# Shaping a minibinder against a LytTR family regulator

The target is a LytTR family transcriptional regulator from Spirosomataceae, possibly just one domain of it. Its binding site spans helices, loops and a group of strands.

Target sequence: MKFHLSGLFFSVWVYTNFVRPKAQNTMKMPKILKDLSQESICYLESSVNYTLLYMRDGKSIVSGYNIKVFEQIFAKNEFIKINRSKIVNVTFIQKTFTSNRTCTVHLANGDRITIARRRLTTLKESHPAIF

The starting binder has 94 residues and three helices: HEEAQREADERRIEELMRELERLEAEFKDLVEGRDAGLSPAERRAEVDRILQRALRARDEIKRLARANGREDLLPAVHEFLLALAYYLYPEDQQ

Predicted starting complex, target first:
């Protein structure tokens, strides 16, 4: 079967109806963050052309901003970059498990995220309590 | 044995893509006002429900498409998710 999600048509339809924004806006603070508390965010995940925010209530939010924008916004908060694609709220980490050079954070919702080896030493120094 | 698994995966991908097409039709109906009895808040809640269902389908499609060399399907899925997100937060496009 041909898959006709109508990607081209749908993109044009969305562009015509919803994506024609004000020509000039500040791209530094996503509007999505105005309506939520930082403490309600469990972690963020980079996708190819969007960022997923996993919320404490079990919902997910999709943002068109690159994860780097969120990294800068959360730089002075209790969010840590675990690896190239994920930023985690420290308060959502239950424990860390180490097995033969691999270190994994276990999150309150049962998710598990591997800490990049390059970041492990720095994280142990900056956030020893999660180890 | 591998061919049987590949055929099963392709059927599952077809099911998931059909689900996304149904979700797209629901979204279009909502946006075009065919559900005219909904308040703006109710309409946004319905779009958010569609987004959550689409994300579940996306997770499975991504895994199956990669396992079967069908990454050609992923751009359309990502565009649909972005369209839903931009409906909810039109100022946050890049």
């Amino acid at each position: 079967m041909k898959f006709h999600l109508s990607g081209l048509f749908f993109s044009v339809w969305v562009y015509t109806n919803f994506v024609r924004p004000k020509a000039q806006n500040t791209m530094k603070m996503p509007k999505i963050l105005k309506d939520l508390s930082q403490e309600s965010i469990c972690y963020l995940e980079s996708s190819v052309n969007y960022t997923l925010l996993y919320m404490r209530d079990g919902k997910s939010i999709v943002s068109g901003y690159n994860i780097k924008v969120f990294e800068q916004i959360f730089a002075k908060n209790e969010f840590i970059k675990i690896n190239r694609s994920k930023i985690v709220n420290v308060t959502f980490i239950q424990k860390t498990f180490t097995s033969n050079r691999t270190c994994t954070v276990h999150l309150a919702n049962g998710d598990r995220i591997t800490i990049a080896r390059r970041r492990l030493t720095t994280l142990k120094e900056s956030h020893p309590a999660i180890f | 044995h591998e061919e049987a698994q590949r055929e099963a995966d392709e059927r599952r991908i077809e099911e998931l893509m059909r689900e996304l097409e149904r979700l797209e039709a629901e979204f279009k109906d909502l946006v075009e006002g065919r559900d005219a009895g909904l308040s703006p808040a109710e309409r946004r809640a319905e779009v958010d429900r569609i987004l959550q269902r689409a994300l579940r389908a996306r997770d499975e499609i991504k895994r199956l498409a990669r396992a079967n060399g069908r990454e050609d399907l992923l751009p359309a899925v990502h565009e649909f998710l972005l369209a839903l997100a931009y409906y909810l937060y039109p100022e946050d496009q890049q």

All structures and binding changes here are computed predictions, with none measured in the lab. In each round, a script makes substitutions in the best design so far, called the reference.

## Along the target's strands

Problem: What does L81->A + A85->S + Y86->D do in the binder's third helix?

Solution: It scores below the reference, and the model cannot place it reliably. L81 grazed target Y50 and V62, A85 rested against V62, and Y86 met V19 and G64. Smaller or more polar side chains probably cover this largely nonpolar patch poorly.

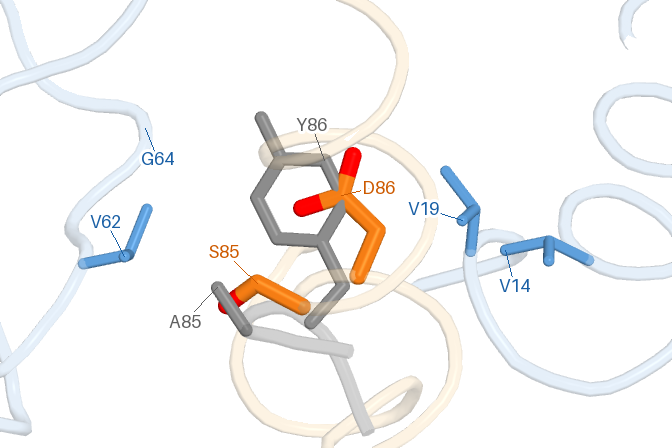
Y86->D and A85->S on the reference pose near target V19, V62 and G64, with old side chains gray, new ones orange and target residues blue. Each close-up shows one of several predicted models, with close polar atoms joined by dashes; some don't hold up in repeat predictions, and the text doesn't count them.

Problem: How does R58->Q fare in the second helix?

Solution: It is predicted to weaken binding, leaving the pose uncertain. R58 hydrogen-bonded to target S47 and Y50, and the shorter, neutral glutamine may be unable to replace it.

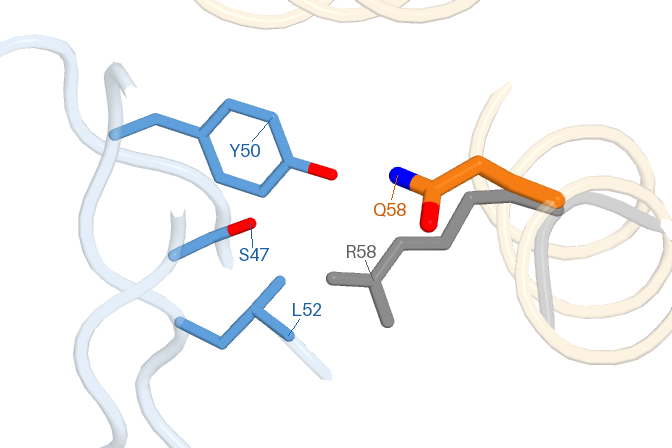
R58->Q on the reference pose, beside target S47, Y50 and L52.

Problem: What follows from H78->Q + A83->V + Q94->S?

Solution: The set is predicted to be damaging, and no dependable pose emerges. H78 offered target Y50 both a ring and a hydrogen bond, A83 skimmed V14, and Q94 touched M27, G64 and Y65. Losing the ring could matter, but no substitution is tested alone.

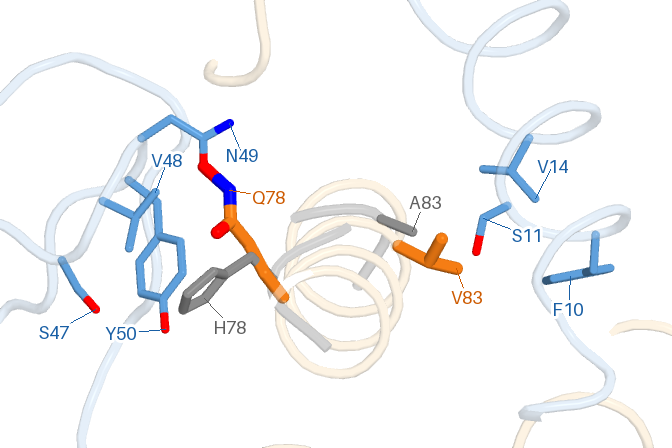
H78->Q and A83->V near target S11, V14 and Y50.

Problem: What happens with L55->V in the second helix?

Solution: It scores far above the reference and replaces it. Valine keeps leucine's contact with target L52 and trades V62 for S60. Binder R58 also gains a salt bridge to target E45 and a contact with L52, suggesting that the shorter side chain lets the helix settle better against the strands.

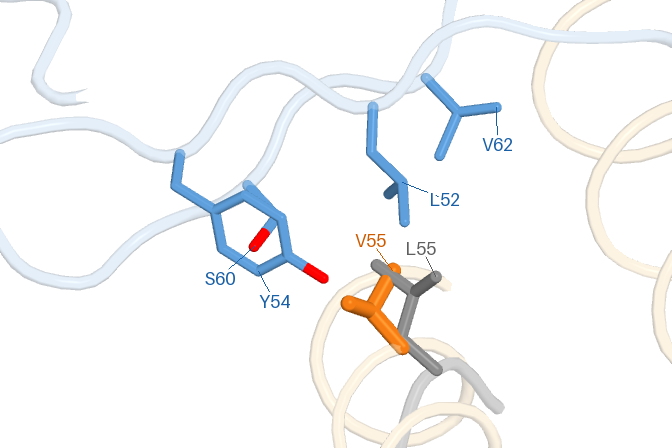
L55->V among target L52, S60 and V62.

## The third helix and its neighbors

Problem: What is the effect of A83->N?

Solution: Predicted binding weakens. Alanine nestled against target F10, S11 and V14. Asparagine keeps F10, reaches F18 and hydrogen-bonds to R20, but gives up S11 and V14, while binder E24 loses its hold on target S6. The larger polar group seems to disturb a close fit.

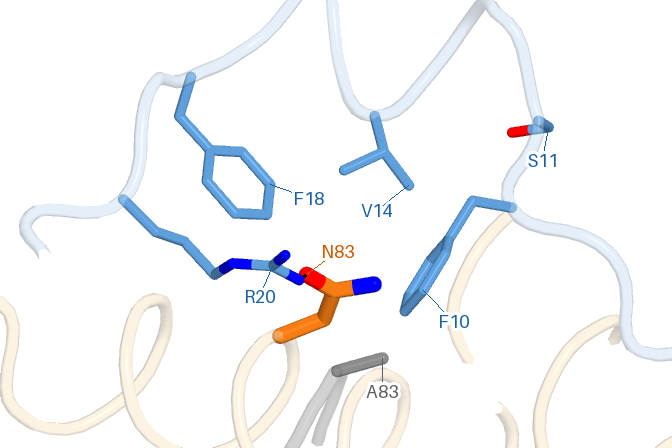
A83->N with target F10, S11, V14, F18 and R20.

Problem: How does F80->Y + P90->Y + Q94->W compare?

Solution: It scores far below the reference, with no trustworthy placement. F80 had no consistent target partner, while tail residues P90 and Q94 touched target V19 and Y65, respectively. The added bulk may crowd the interface or the binder itself.

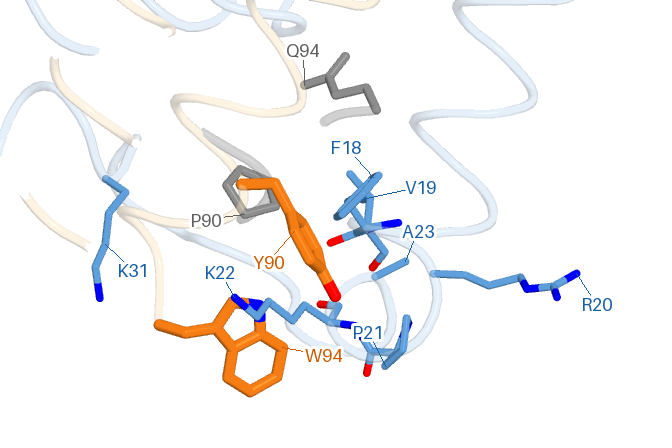
Q94->W and P90->Y on the reference pose, near target V19, K22 and K31.

Problem: What does V77->A do?

Solution: It is predicted to be very damaging, and the pose becomes unreliable. V77 only brushed target L5, so its contacts do not explain the drop. It may support the binder's own core.

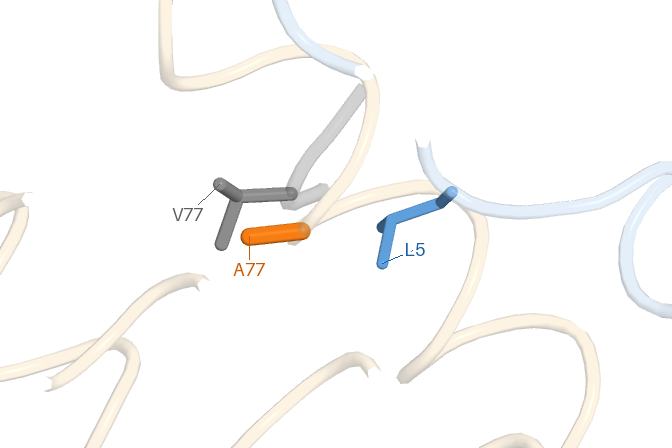
V77->A beside target L5.

Problem: What comes of A76->F + E79->F + Y87->V?

Solution: Predicted binding weakens sharply, without a clear pose. A76 lay against target L5, Y87 against F18, and E79 hydrogen-bonded to S11 and N49. Phenylalanine cannot make those bonds, and valine has less reach than tyrosine, so several causes are plausible.

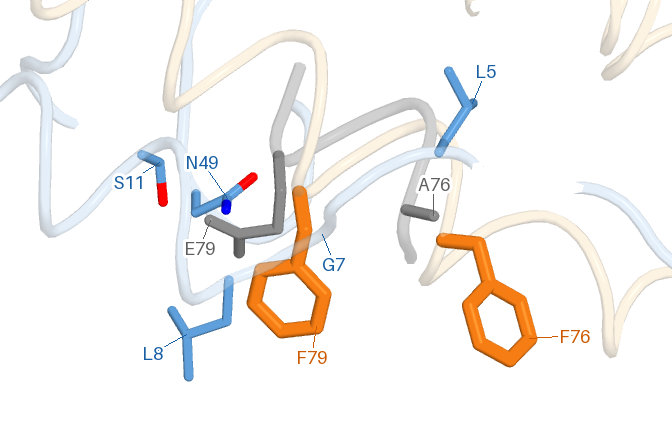
E79->F and A76->F on the reference pose, near target L5, S11 and N49.

## The first helix and the tail

Problem: How does E24->D + D59->N + L84->Y fare?

Solution: It is predicted to strengthen binding and becomes the reference, with a shifted pose. E24 hydrogen-bonded to target S6; the shorter D24 lies against F9 and F10 and bonds to the F10 and S11 backbone and the S11 side chain. Aspartate suits such exposed backbone amides near the start of a helix. N59 preserves a hydrogen bond to target Y54, and Y84 adds faint contact with S11 and V62. The gain belongs to the set.

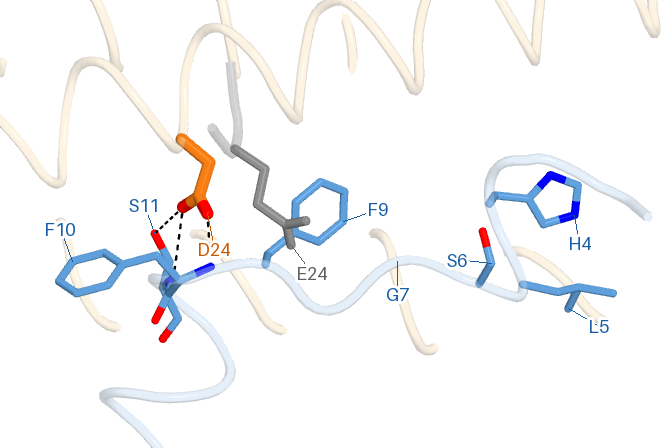
E24->D beside target S6, F9, F10 and S11.

Problem: What about E79->P + A85->G + Q93->F?

Solution: It is predicted to be tolerated, scoring about level with the reference, which stays. P79 meets target V12 and Y15, and F93 meets V19, S63 and G64, where the old residues made only glancing contacts. G85, however, loses S63 and most of its contact with V62, perhaps offsetting those gains.

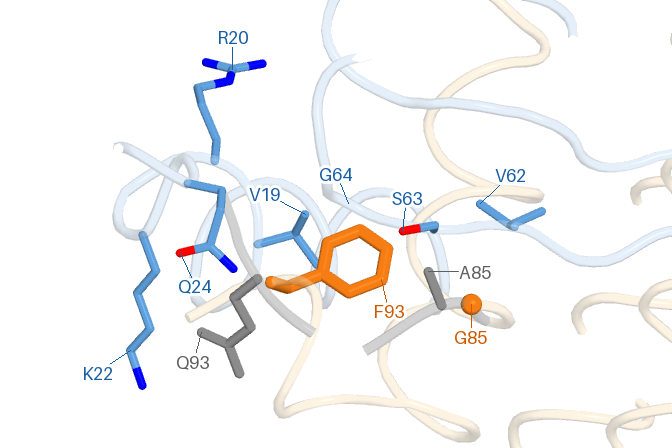
Q93->F and A85->G near target V19, V62, S63 and G64.

Problem: And D35->P + E79->P + Q93->F?

Solution: This combination scores above the reference and is carried forward. P79 again finds target V12 and Y15, and F93 covers V19 and G64, putting nonpolar side chains on mostly nonpolar surface. Binder position 35 has no stable target contact before or after. The difference from the previous round could come from keeping A85, adding P35, or both.

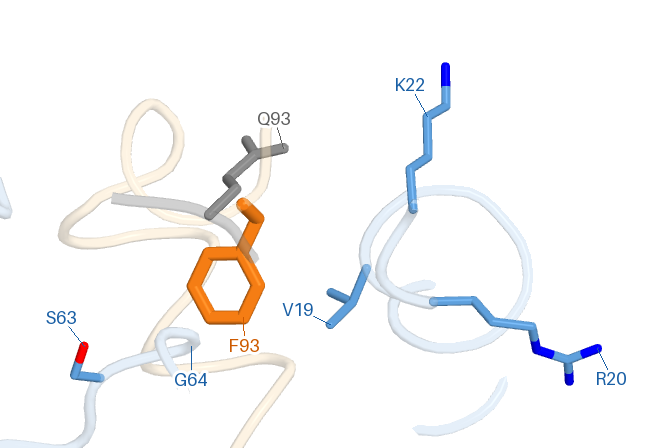
Q93->F near target V19, S63 and G64.

Problem: What does E14->Y + F27->H + D92->E do?

Solution: It is predicted to be highly damaging, and its placement is uncertain. E14 touched target M1, F27 met F10, and D92 sat against P30, K31 and Y65, bonding to the K31 backbone. Histidine may suit F10 less well, and glutamate may be too long for that bond.

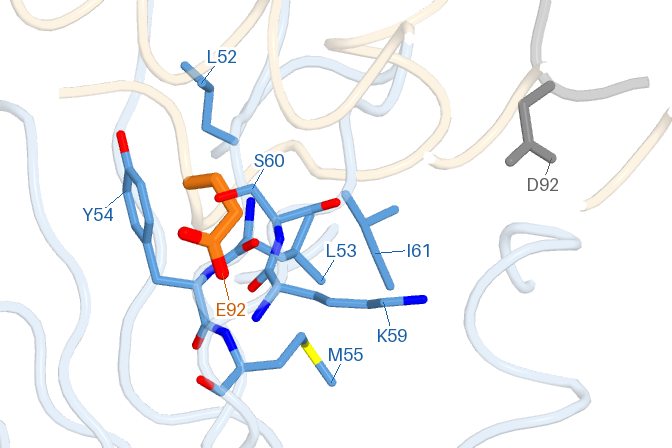
D92->E on the reference pose, with target L52, Y54, K59 and I61.

Problem: How does M17->E + D24->Q + D92->L compare?

Solution: It falls far below the reference, lacking a credible pose. M17 had no lasting target contact, but both aspartates hydrogen-bonded to the target's backbone. Glutamine changes the reach and charge at 24, and leucine's side chain cannot hydrogen-bond, so either could contribute.

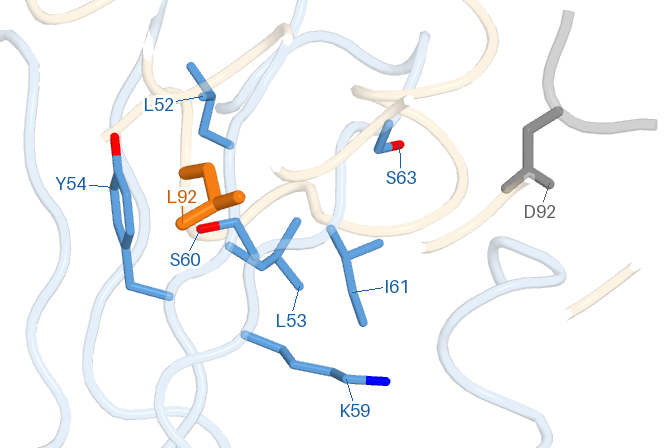
D92->L on the reference pose, with target L52, Y54, I61 and S63.

## Around the target's aromatic residues

Problem: What follows from A76->L + L82->W + E91->K?

Solution: The prediction is weaker binding. L76 gains target F3, and W82 adds V19 and N49 to leucine's partners, Y15 and Y50. Yet binder H78 loses Y50, and K91 forfeits the salt bridge to target K31. Crowding and like charges may outweigh the added contact.

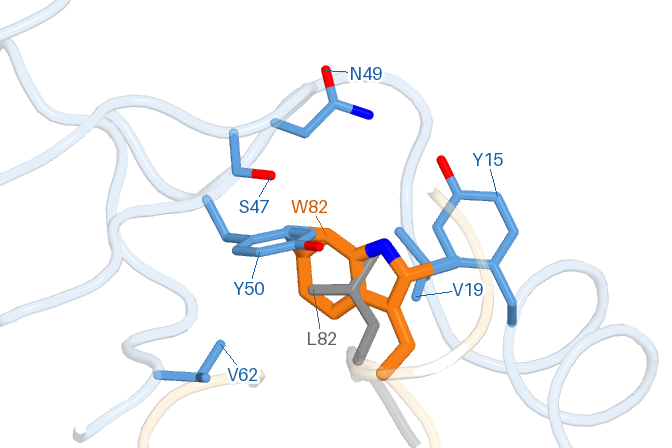
L82->W among target Y15, V19, N49 and Y50.

Problem: What is the effect of E21->Q?

Solution: It scores below the reference. Both side chains lie against target F9, so the contacts offer no explanation. Negative charge might help against this lysine- and arginine-rich target.

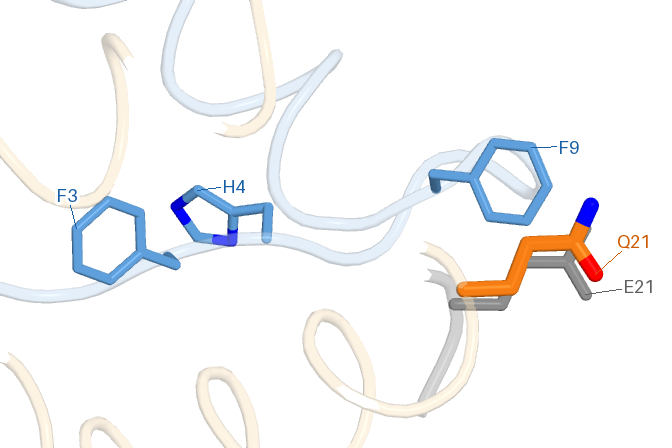
E21->Q near target F3, H4 and F9.

Problem: How does I13->L + R66->E + P75->E fare?

Solution: It is predicted to be advantageous and becomes the reference. L13 loses target M1, position 66 still has no regular partner, and E75 newly skims V48. Elsewhere, binder E91 and Q94 gain backbone hydrogen bonds to target K22. The substituted residues' own contacts explain little, though added negative charge may again matter.

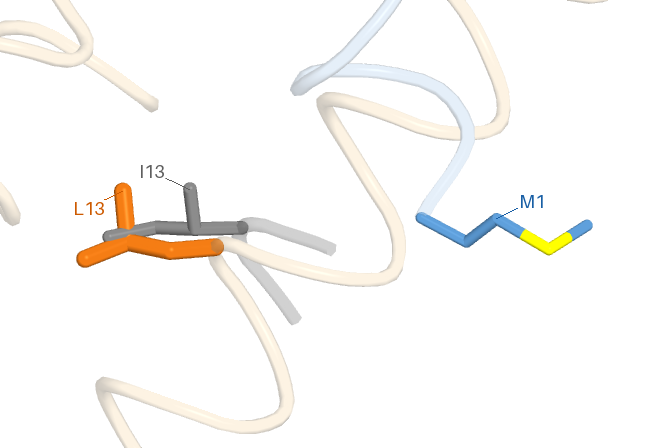
I13->L beside target M1.

Problem: What happens with H78->Y + F80->L + L82->G?

Solution: It scores far below the reference. Y78 keeps target V48 and Y50, adds Y15 and bonds to R20, while L80 retains F9 and S11. G82 keeps only a trace of leucine's contact with Y15 and Y50. Glycine could leave a gap and loosen the helix, though it is not tested alone.

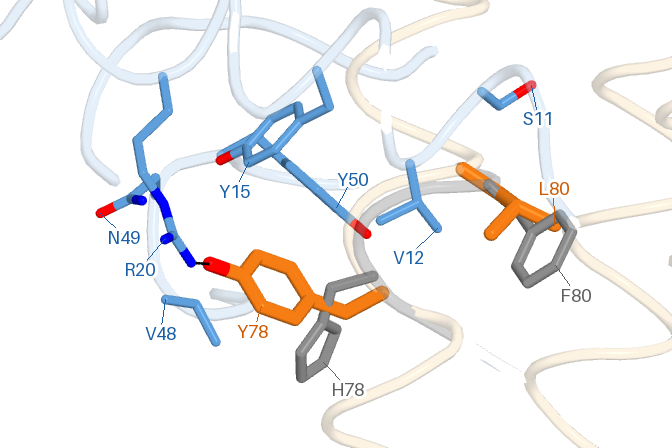
H78->Y and F80->L near target S11, Y15, R20 and Y50.

Problem: What does D24->T + P79->F + D92->I do?

Solution: It is predicted to weaken binding greatly, and no reliable pose remains. It replaces the aspartates bonded to target F10, S11 and K31, and puts a bulky ring where proline fitted against V12 and Y15. Any of these could be responsible.

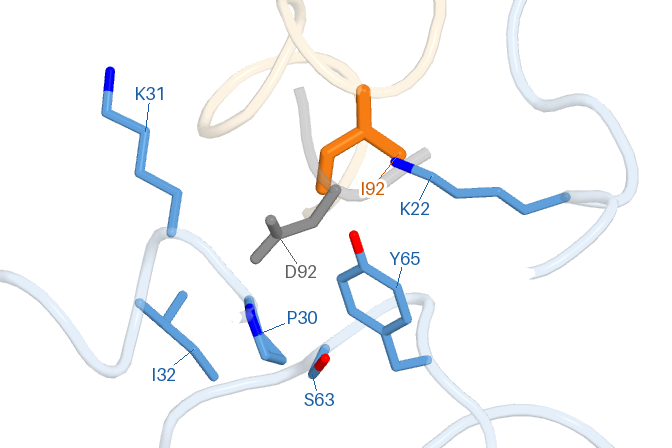
D92->I on the reference pose, near target P30, K31 and Y65.

## What the target wants

The best design carries L55->V, E24->D + D59->N + L84->Y, D35->P + E79->P + Q93->F, and I13->L + R66->E + P75->E. It scores far above the start, with a confidently predicted interface.

Final sequence: HEEAQREADERRLEELMRELERLDAEFKDLVEGRPAGLSPAERRAEVDRILQRAVRARNEIKRLAEANGREDLLEAVHPFLLAYAYYLYPEDFQ

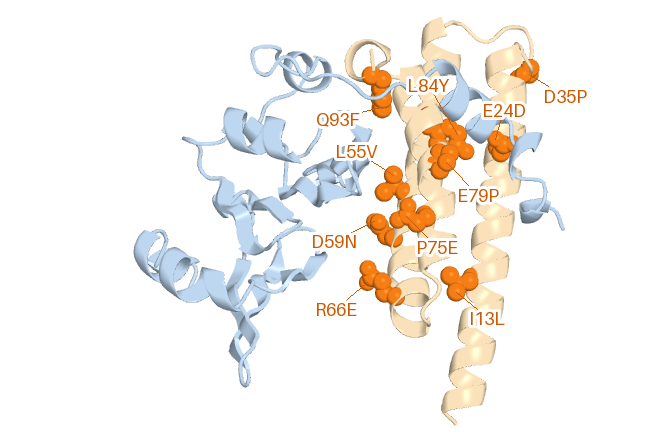
The final complex, with the target pale blue, the binder pale orange and side chains that differ from the start as orange spheres.

The predictions favor close-fitting nonpolar side chains. Binder V55 against target L52 and S60 has the clearest support, and A83 is preferred to asparagine beside S11 and V14. The best design also places binder P79 and L82 against target Y15, A85 against V62, and Y86 and F93 against V19.

Its polar anchors are binder D24 at target F10 and S11, R58 at E45, H78 at Y50, and E91 and D92 at K31. Apart from R58, these were changed only in combinations, so their individual importance is less certain.

The predictions argue against shrinking binder V77, replacing R58 or E21 with glutamine, and sets that remove D92 or introduce several large aromatics. On this target, fit and charge appear to matter more than extra contact.